# Changes to a minibinder against a Zhongshania aldehyde-activating protein

The target was an aldehyde-activating protein from Zhongshania, or possibly one domain of it.

Target sequence: MSYKSLGSCPCENVNFSVTLPQALEHYRPRKCDCDFCRHHNASYLSDPNGRLDITSSVTLRASKQGSEQASFLSCPHCQALIAVVYAFPTGLKGAINTALLANPKLLQVAVDVSPKNLSRNDKRIRWNETWFTVSINGLNNFNL

Starting binder sequence: NPNMTEAERQEKIRQLRQAIANIIEMIEIAEEFLEEGKYDEAELQEIRRKLIRQLMRLIAMLREAQQ

Backbone model:
């Protein structure tokens, strides 16, 4: 059984669906305490057995912060933080910013997390074990 | 863009068609939720309206790319 949720950025250029093995009510988002995530008041949802499918009419902006390996994806028009992603050899993995879900109030109270002094390798192992399988479609690669 | 190669134009068309298909699928999901009655109807209708607006934008972009 799978549970789907929808969301979009405020300007509606970026849309996504989330497919989960459990209903949203069973999830606690993870609120990262790094400077960037605190600035955006970001909390994230993921599940290694779920999917995040992003469709965009604009090319997403990708940026890395400090010494981070993962990329933060944002809408270039409204600046909304969409997701954090990392490209593994097996495919793209990531977590969605829960503020953009259509029904974020169904989630449990966020838990504060500090990916503290994990090594770069240990962070990647954690991401591979906890993040969604991600697809990105639409004009993300169009601006040729 | 008048400097776009034919290969680039065809890739843009392919990507727009895929995006349109994905947005249609999301609209179908929202319609399924409305039929199930599990969530707030007004919120679901707003989601559906947003997706329809995006669909119309993508269709216009596709038509422009096709000339």
């Amino acid at each position: 059984m799978s549970y789907k949720s929808l969301g979009s950025c405020p300007c509606e250029n970026v849309n996504f669906s989330v497919t989960l093995p459990q209903a949203l009510e069973h999830y606690r988002p993870r609120k990262c305490d790094c400077d960037f995530c605190r600035h955006h008041n970001a909390s994230y949802l993921s599940d290694p057995n779920g999917r995040l499918d992003i469709t965009s009419s604009v090319t997403l902006r990708a940026s890395k912060q400090g010494s981070e390996q993962a990329s933060f994806l944002s809408c270039p028009h409204c600046q909304a933080l969409i997701a954090v992603v990392y490209a593994f050899p097996t495919g793209l993995k990531g977590a969605i910013n829960t503020a953009l879900l259509a029904n974020p109030k169904l989630l449990q109270v966020a838990v504060d997390v500090s990916p503290k002094n994990l090594s770069r390798n240990d962070k990647r192992i954690r991401w591979n074990e906890t993040w969604f399988t991600v697809s990105i479609n639409g004009l993300n690669n169009f601006n040729l | 863009n008048p400097n776009m190669t034919e290969a680039e134009r065809q890739e843009k068309i392919r990507q727009l068609r895929q995006a349109i298909a994905n947005i249609i699928e999301m609209i179908e999901i929202a319609e399924e939720f409305l039929e199930e009655g599990k969530y707030d109807e007004a919120e679901l209708q707003e989601i559906r309206r947003k997706l329809i607006r995006q669909l119309m934008r993508l269709i216009a972009m596709l038509r422009e790319a096709q000339q």

All structures and outcomes described here were predicted by computation, and none was measured in an experiment.

1. A19G, in the binder's first helix, lowered predicted affinity. The alanine had only grazed target T55 and G138, and glycine stayed similarly loose. Binder Q15 gained a backbone hydrogen bond to target G138 and binder E25 a salt bridge to target K4, but binder N22, I23 and F33 all lost packing. Those losses, or glycine's low helix propensity, may have outweighed the gains.

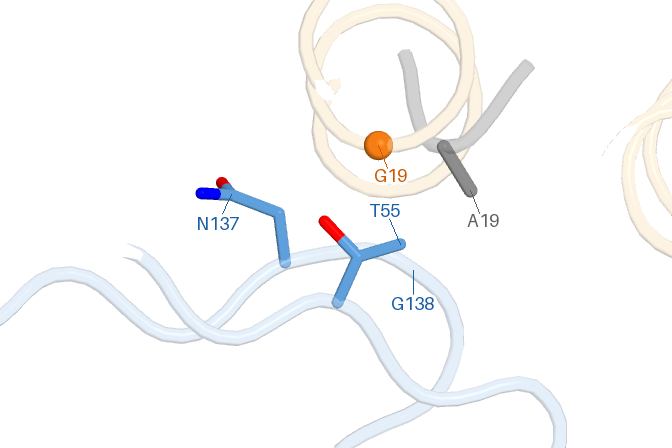
A19G beside target T55, N137 and G138, with the old side chain in gray, the new one in orange and target residues in blue. Each close-up shows one of several predicted models, with close polar atoms joined by dashes; the discussion ignores those that don't recur across predictions.

2. With I23L, I29V and A30K in the first helix, predicted affinity fell sharply. Binder position 23 lost target N15, position 29 lost target L6, and K30 gave up alanine's light contact with L6. Binder N22 also came away from target T55. Thinner packing across the target's strands was a likely cause, though no single change could be blamed.

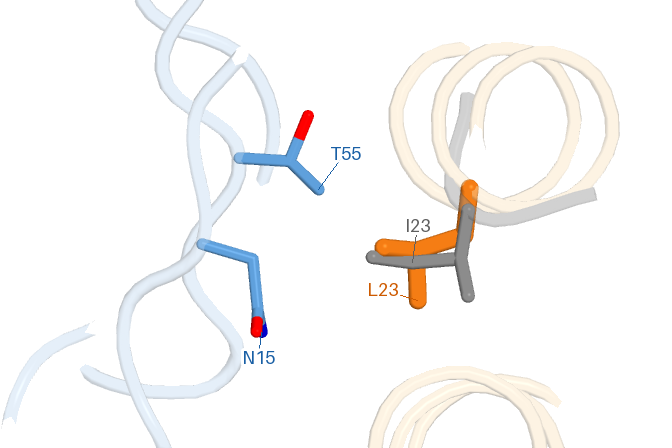
I23L with target N15 and T55.

3. Q54A, in the second helix, left predicted affinity about the same and was not kept. The glutamine had hydrogen-bonded to target N15, S57 and the backbone of N13, whereas alanine merely brushed E12 and N15. A new bond from binder R57 to the target E12 backbone may have compensated.

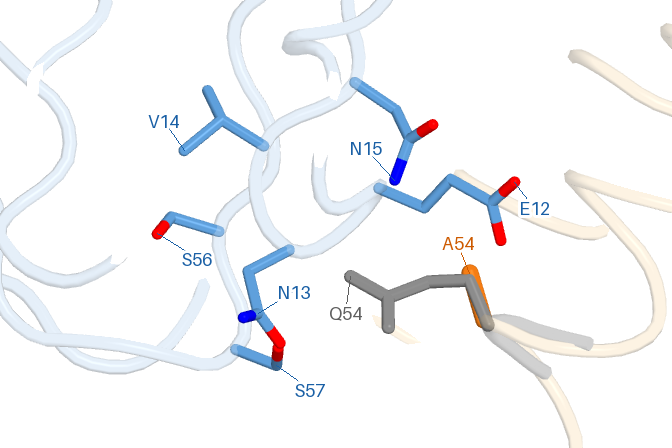
Q54A among target residues E12 to N15, S56 and S57.

4. The combination of Q18F, Q54A and R57D was predicted to bind far worse. Binder Q18 had rested against target N137, and R57 had hydrogen-bonded to target N13; the variant could not be placed reliably. Since Q54A alone was tolerated, the damage probably came from the other two changes or from removing both bonds to N13 at once.

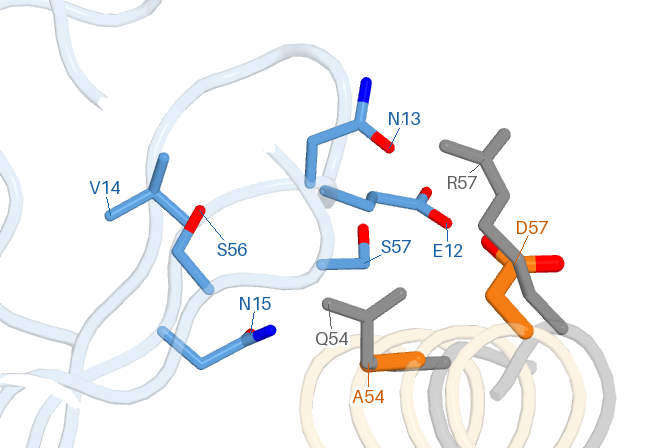
Q54A and R57D near target E12 to N15, S56 and S57.

5. Predicted affinity decreased with K12L, early in the first helix. Leucine lay against target L139 just as lysine had, and the only loss was the packing of binder N22 against target T55. The contacts did not readily explain the result.

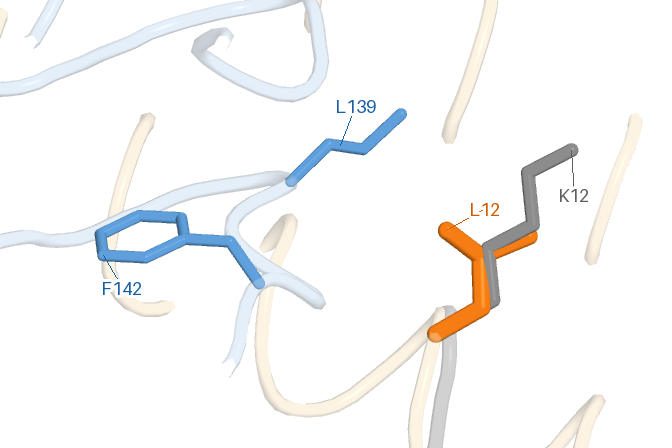
K12L beside target L139 and F142.

6. L16K, one turn further along, came out behind in the prediction. Leucine had packed against target L139, while lysine found no lasting partner, and binder F33 lost target K4. A charged group probably suited this nonpolar spot poorly.

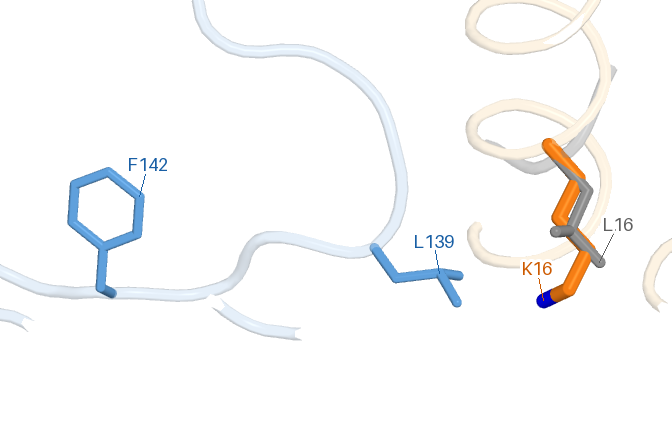
L16K beside target L139 and F142.

7. Together, A19G, F33N and K38I raised predicted affinity, and this variant replaced the starting sequence as the working design. Binder position 33 exchanged packing against target K4 for a hydrogen bond to its backbone. In the binder's loop, where K38 had lacked a stable contact, the I38 backbone bonded to target N103. The Q15 and E25 interactions of step 1 reappeared, and binder L16 moved from target L139 to G138. Because A19G alone had been unfavorable, the gain presumably required at least one of its companions.

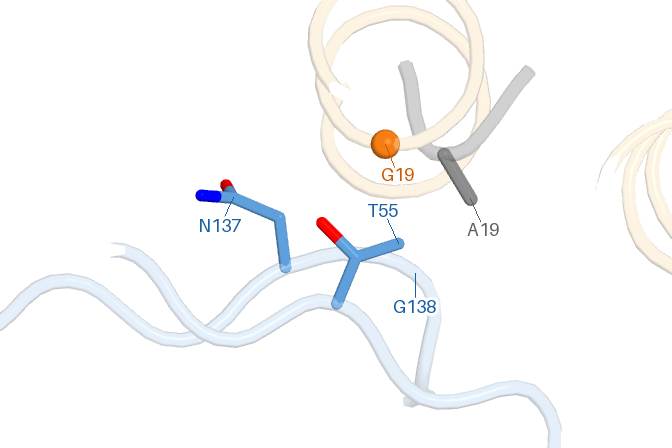
A19G with target T55, N137 and G138.

8. Predicted affinity was much lower with L16M, I47L and M61I. In the working design, binder L16 sat against target G138, M61 against target S57, and I47 lightly against target L6 and A102. No dependable binding mode emerged for the variant. All three residues stayed hydrophobic, which suggested that shape mattered at one or more of these sites.

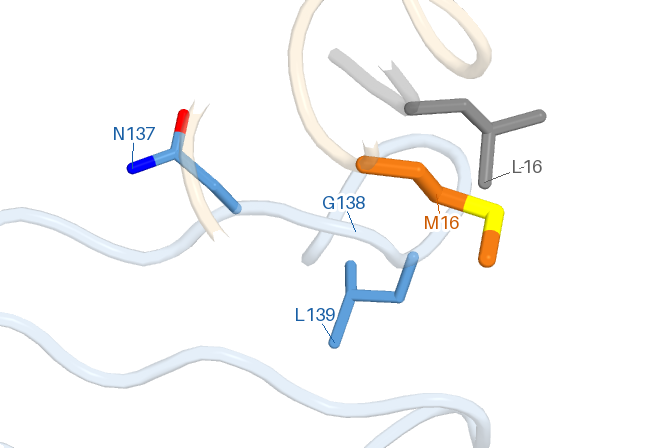
L16M near target N137, G138 and L139, with the variant laid onto the earlier design's pose.

9. R53M, Q54L and L58M, all in the second helix, were predicted to bind worse. Position 53 lost its slight contact with target E12, and leucine at 54 could not keep glutamine's hydrogen bonds to target N13, N15 and T55. The binder shifted, bringing L54 onto target L144 and M58 onto L139 and L144, while its first helix lost contacts with target N137 and G138. The new hydrophobic packing apparently did not repay these losses.

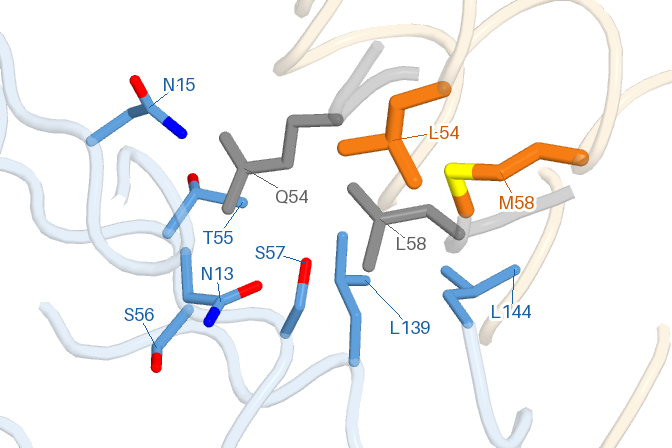
Q54L and L58M with target residues including N13, N15, T55, L139 and L144.

10. Predicted affinity rose with Q15N, which joined the working design. This first-helix residue kept its backbone hydrogen bond to target G138 and now also packed against target N140. The amide, shorter by one methylene, may have fitted the target's loop more closely.

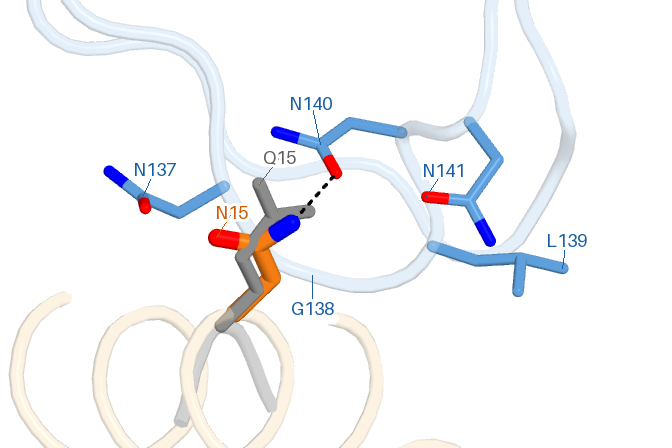
Q15N alongside target residues N137 to N141.

11. Changing the binder by N15S, I47Y and L58S caused a large fall in predicted affinity. Binder N15 had engaged target G138 and N140, L58 had leaned on G138, and I47 had skimmed L6 and A102. The variant's placement was too uncertain to read. The serines may have removed useful packing, or the tyrosine may have been too bulky.

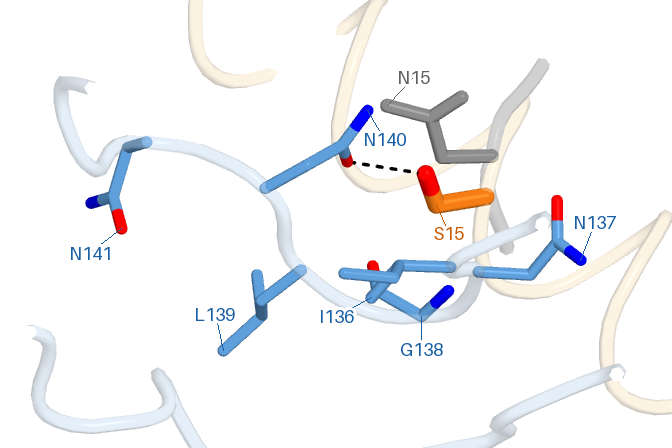
The binder's N15S change alongside target residues I136 to N141.

12. G19Y came out far behind in the prediction. Where glycine had made only glancing contacts, tyrosine pressed against target T55, S57 and N137, and binder N22 and I23 regained contacts with the strands. However, binder N15 lost both its bond to target G138 and its packing against N140, and binder L16 left G138. The ring seemed to prop the helix away from that loop.

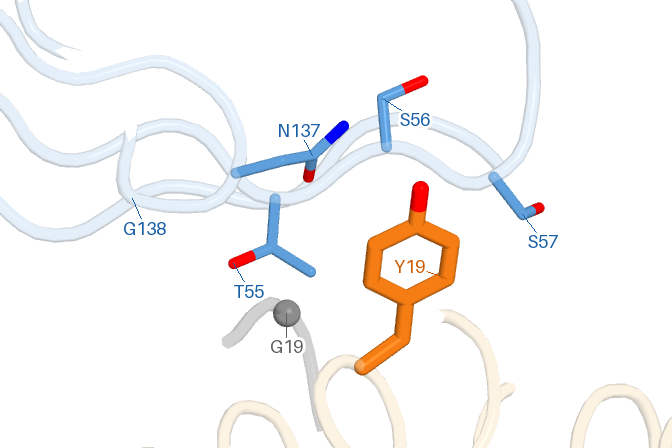
G19Y among target T55, S56, S57, N137 and G138.

13. G19F also lowered predicted affinity greatly. Phenylalanine reached target T55, S57 and N137 as tyrosine had, at the cost of the same contacts with G138 and N140. This pointed to the bulk of the ring, rather than tyrosine's hydroxyl, as the difficulty.

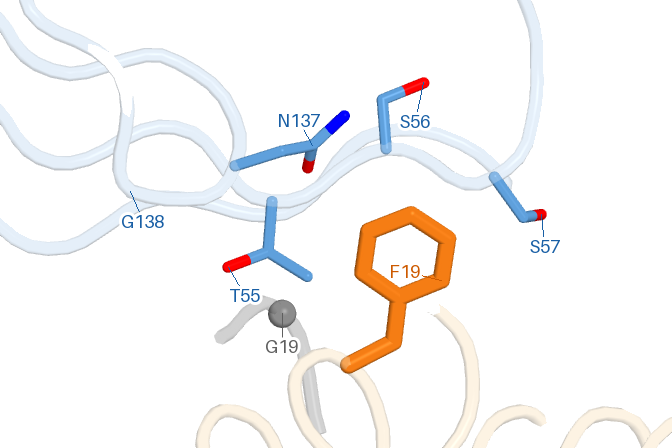
G19F among target T55, S56, S57, N137 and G138.

14. K50M, in the second helix, increased predicted affinity and was carried forward. Lysine had hydrogen-bonded to target S8 and lain against E12; methionine packed against both. Binder I23 regained target N15, R57 bonded to the target E12 backbone, and binder E46 no longer sat near the like charge of E12, although the hydrogen bonds from binder N33 and I38 disappeared. Methionine may have filled the site without the cost of partly burying a charge.

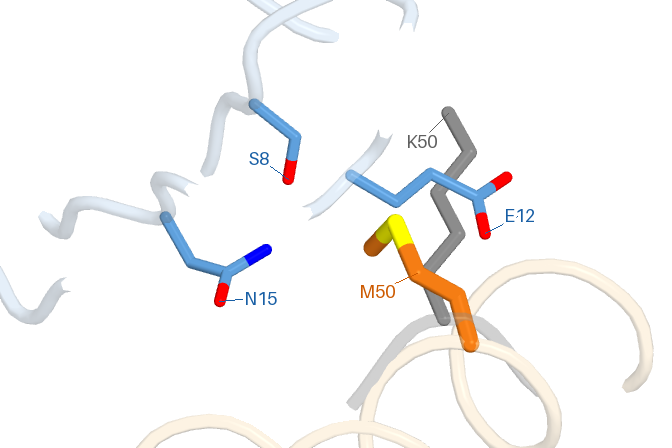
K50M with target S8, E12 and N15.

15. With K12I, L16F and R53L, the binder was predicted to bind much worse. Binder K12 had been just within reach of target L139, L16 had rested on target G138, and R53 had formed a salt bridge with target E12. The variant gave no trustworthy complex, so crowding at the loop and loss of the salt bridge remained only possible explanations.

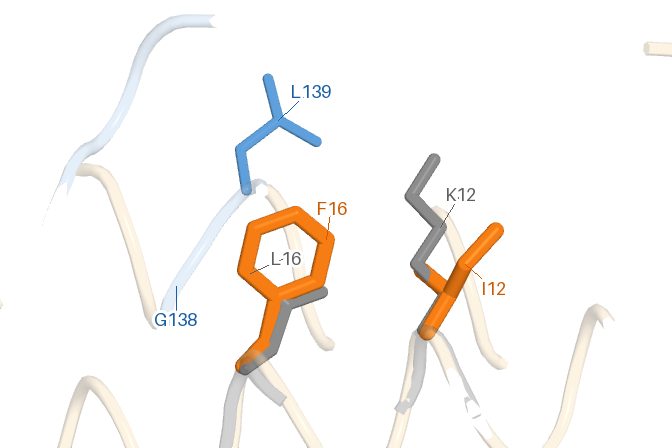
L16F and K12I near target G138 and L139, with the variant laid onto the earlier design's pose.

16. L51F made little difference to predicted affinity, and the working design kept its leucine. The ring preserved the contact with target N15 and extended to target L6, while binder R57 gained a hydrogen bond to target N13. This second-helix site appeared to accept a larger residue without rewarding it.

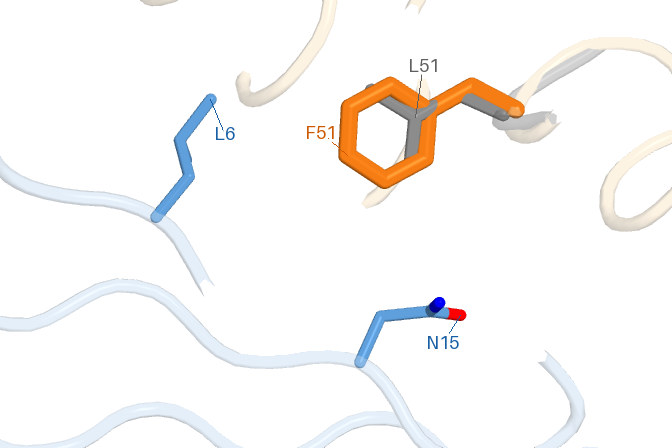
L51F beside target L6 and N15.

17. Predicted affinity fell steeply with N22K, I29W and Q54H. Binder N22 had hardly engaged the target, whereas K22 formed a salt bridge with target D53 but lay near the positive R51. W29 kept isoleucine's partners, target K4 and L6, and H54 kept glutamine's hydrogen bonds while adding packing. Meanwhile binder E25 lost its salt bridge to target K4, and binder M26 lost target N15 and F16. The larger side chains may have unseated the middle of the first helix, but their separate effects were unresolved.

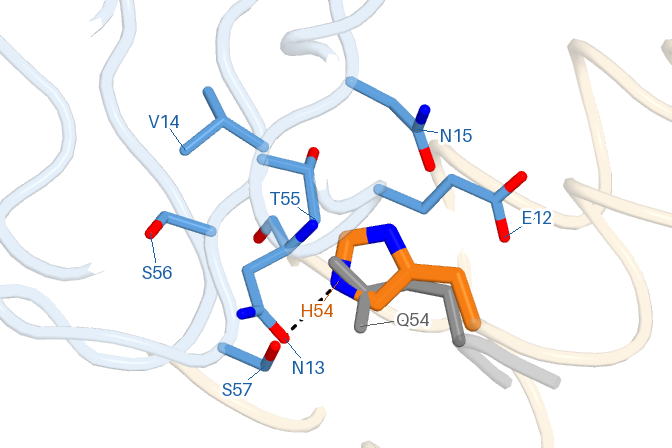
Q54H among target residues E12 to N15 and T55 to S57.

The best design overall was the one from step 14, carrying Q15N, A19G, F33N, K38I and K50M. Its predicted affinity was far higher than that of the starting binder, and its interface was modelled with confidence.

Final binder sequence: NPNMTEAERQEKIRNLRQGIANIIEMIEIAEENLEEGIYDEAELQEIRRMLIRQLMRLIAMLREAQQ

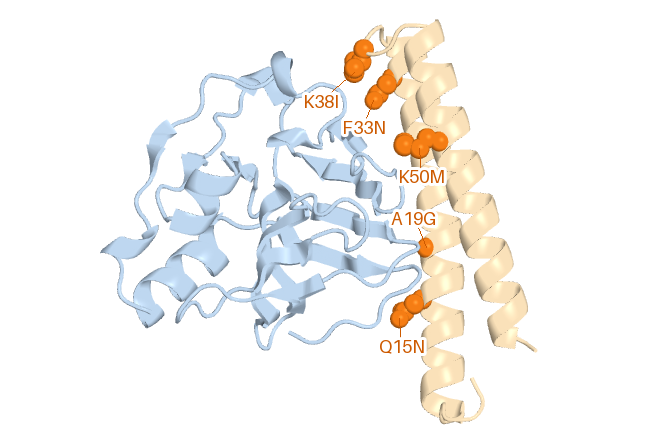
The whole final complex, with the target in pale blue, the binder in pale orange and the side chains that differ from the start as orange spheres.

The predictions favored a first helix lying close to the target's G138 loop, with asparagine at binder position 15, leucine at 16 and glutamine at 18. Glycine at 19 accompanied a backbone hydrogen bond to that loop, but came out ahead only together with F33N and K38I. Further along, hydrophobic binder residues I23, M26 and I29 covered the target's strands around L6, N15 and T55, and binder E25 paired with target K4. Positions 25 and 26 were never varied, so their value rested on contacts alone.

On the second helix, the predictions favored methionine over lysine at 50, against target S8 and E12. Polar binder residues R53, Q54 and R57 engaged the target around E12 and N13, while nonpolar L51, L58 and M61 supplied packing. Alanine at 54 and phenylalanine at 51 were tolerated. The predictions disfavored aromatic rings at 19, lysine at 16 and leucine at 12, as well as combinations that added contacts while loosening the first helix from the target's strands or its G138 loop.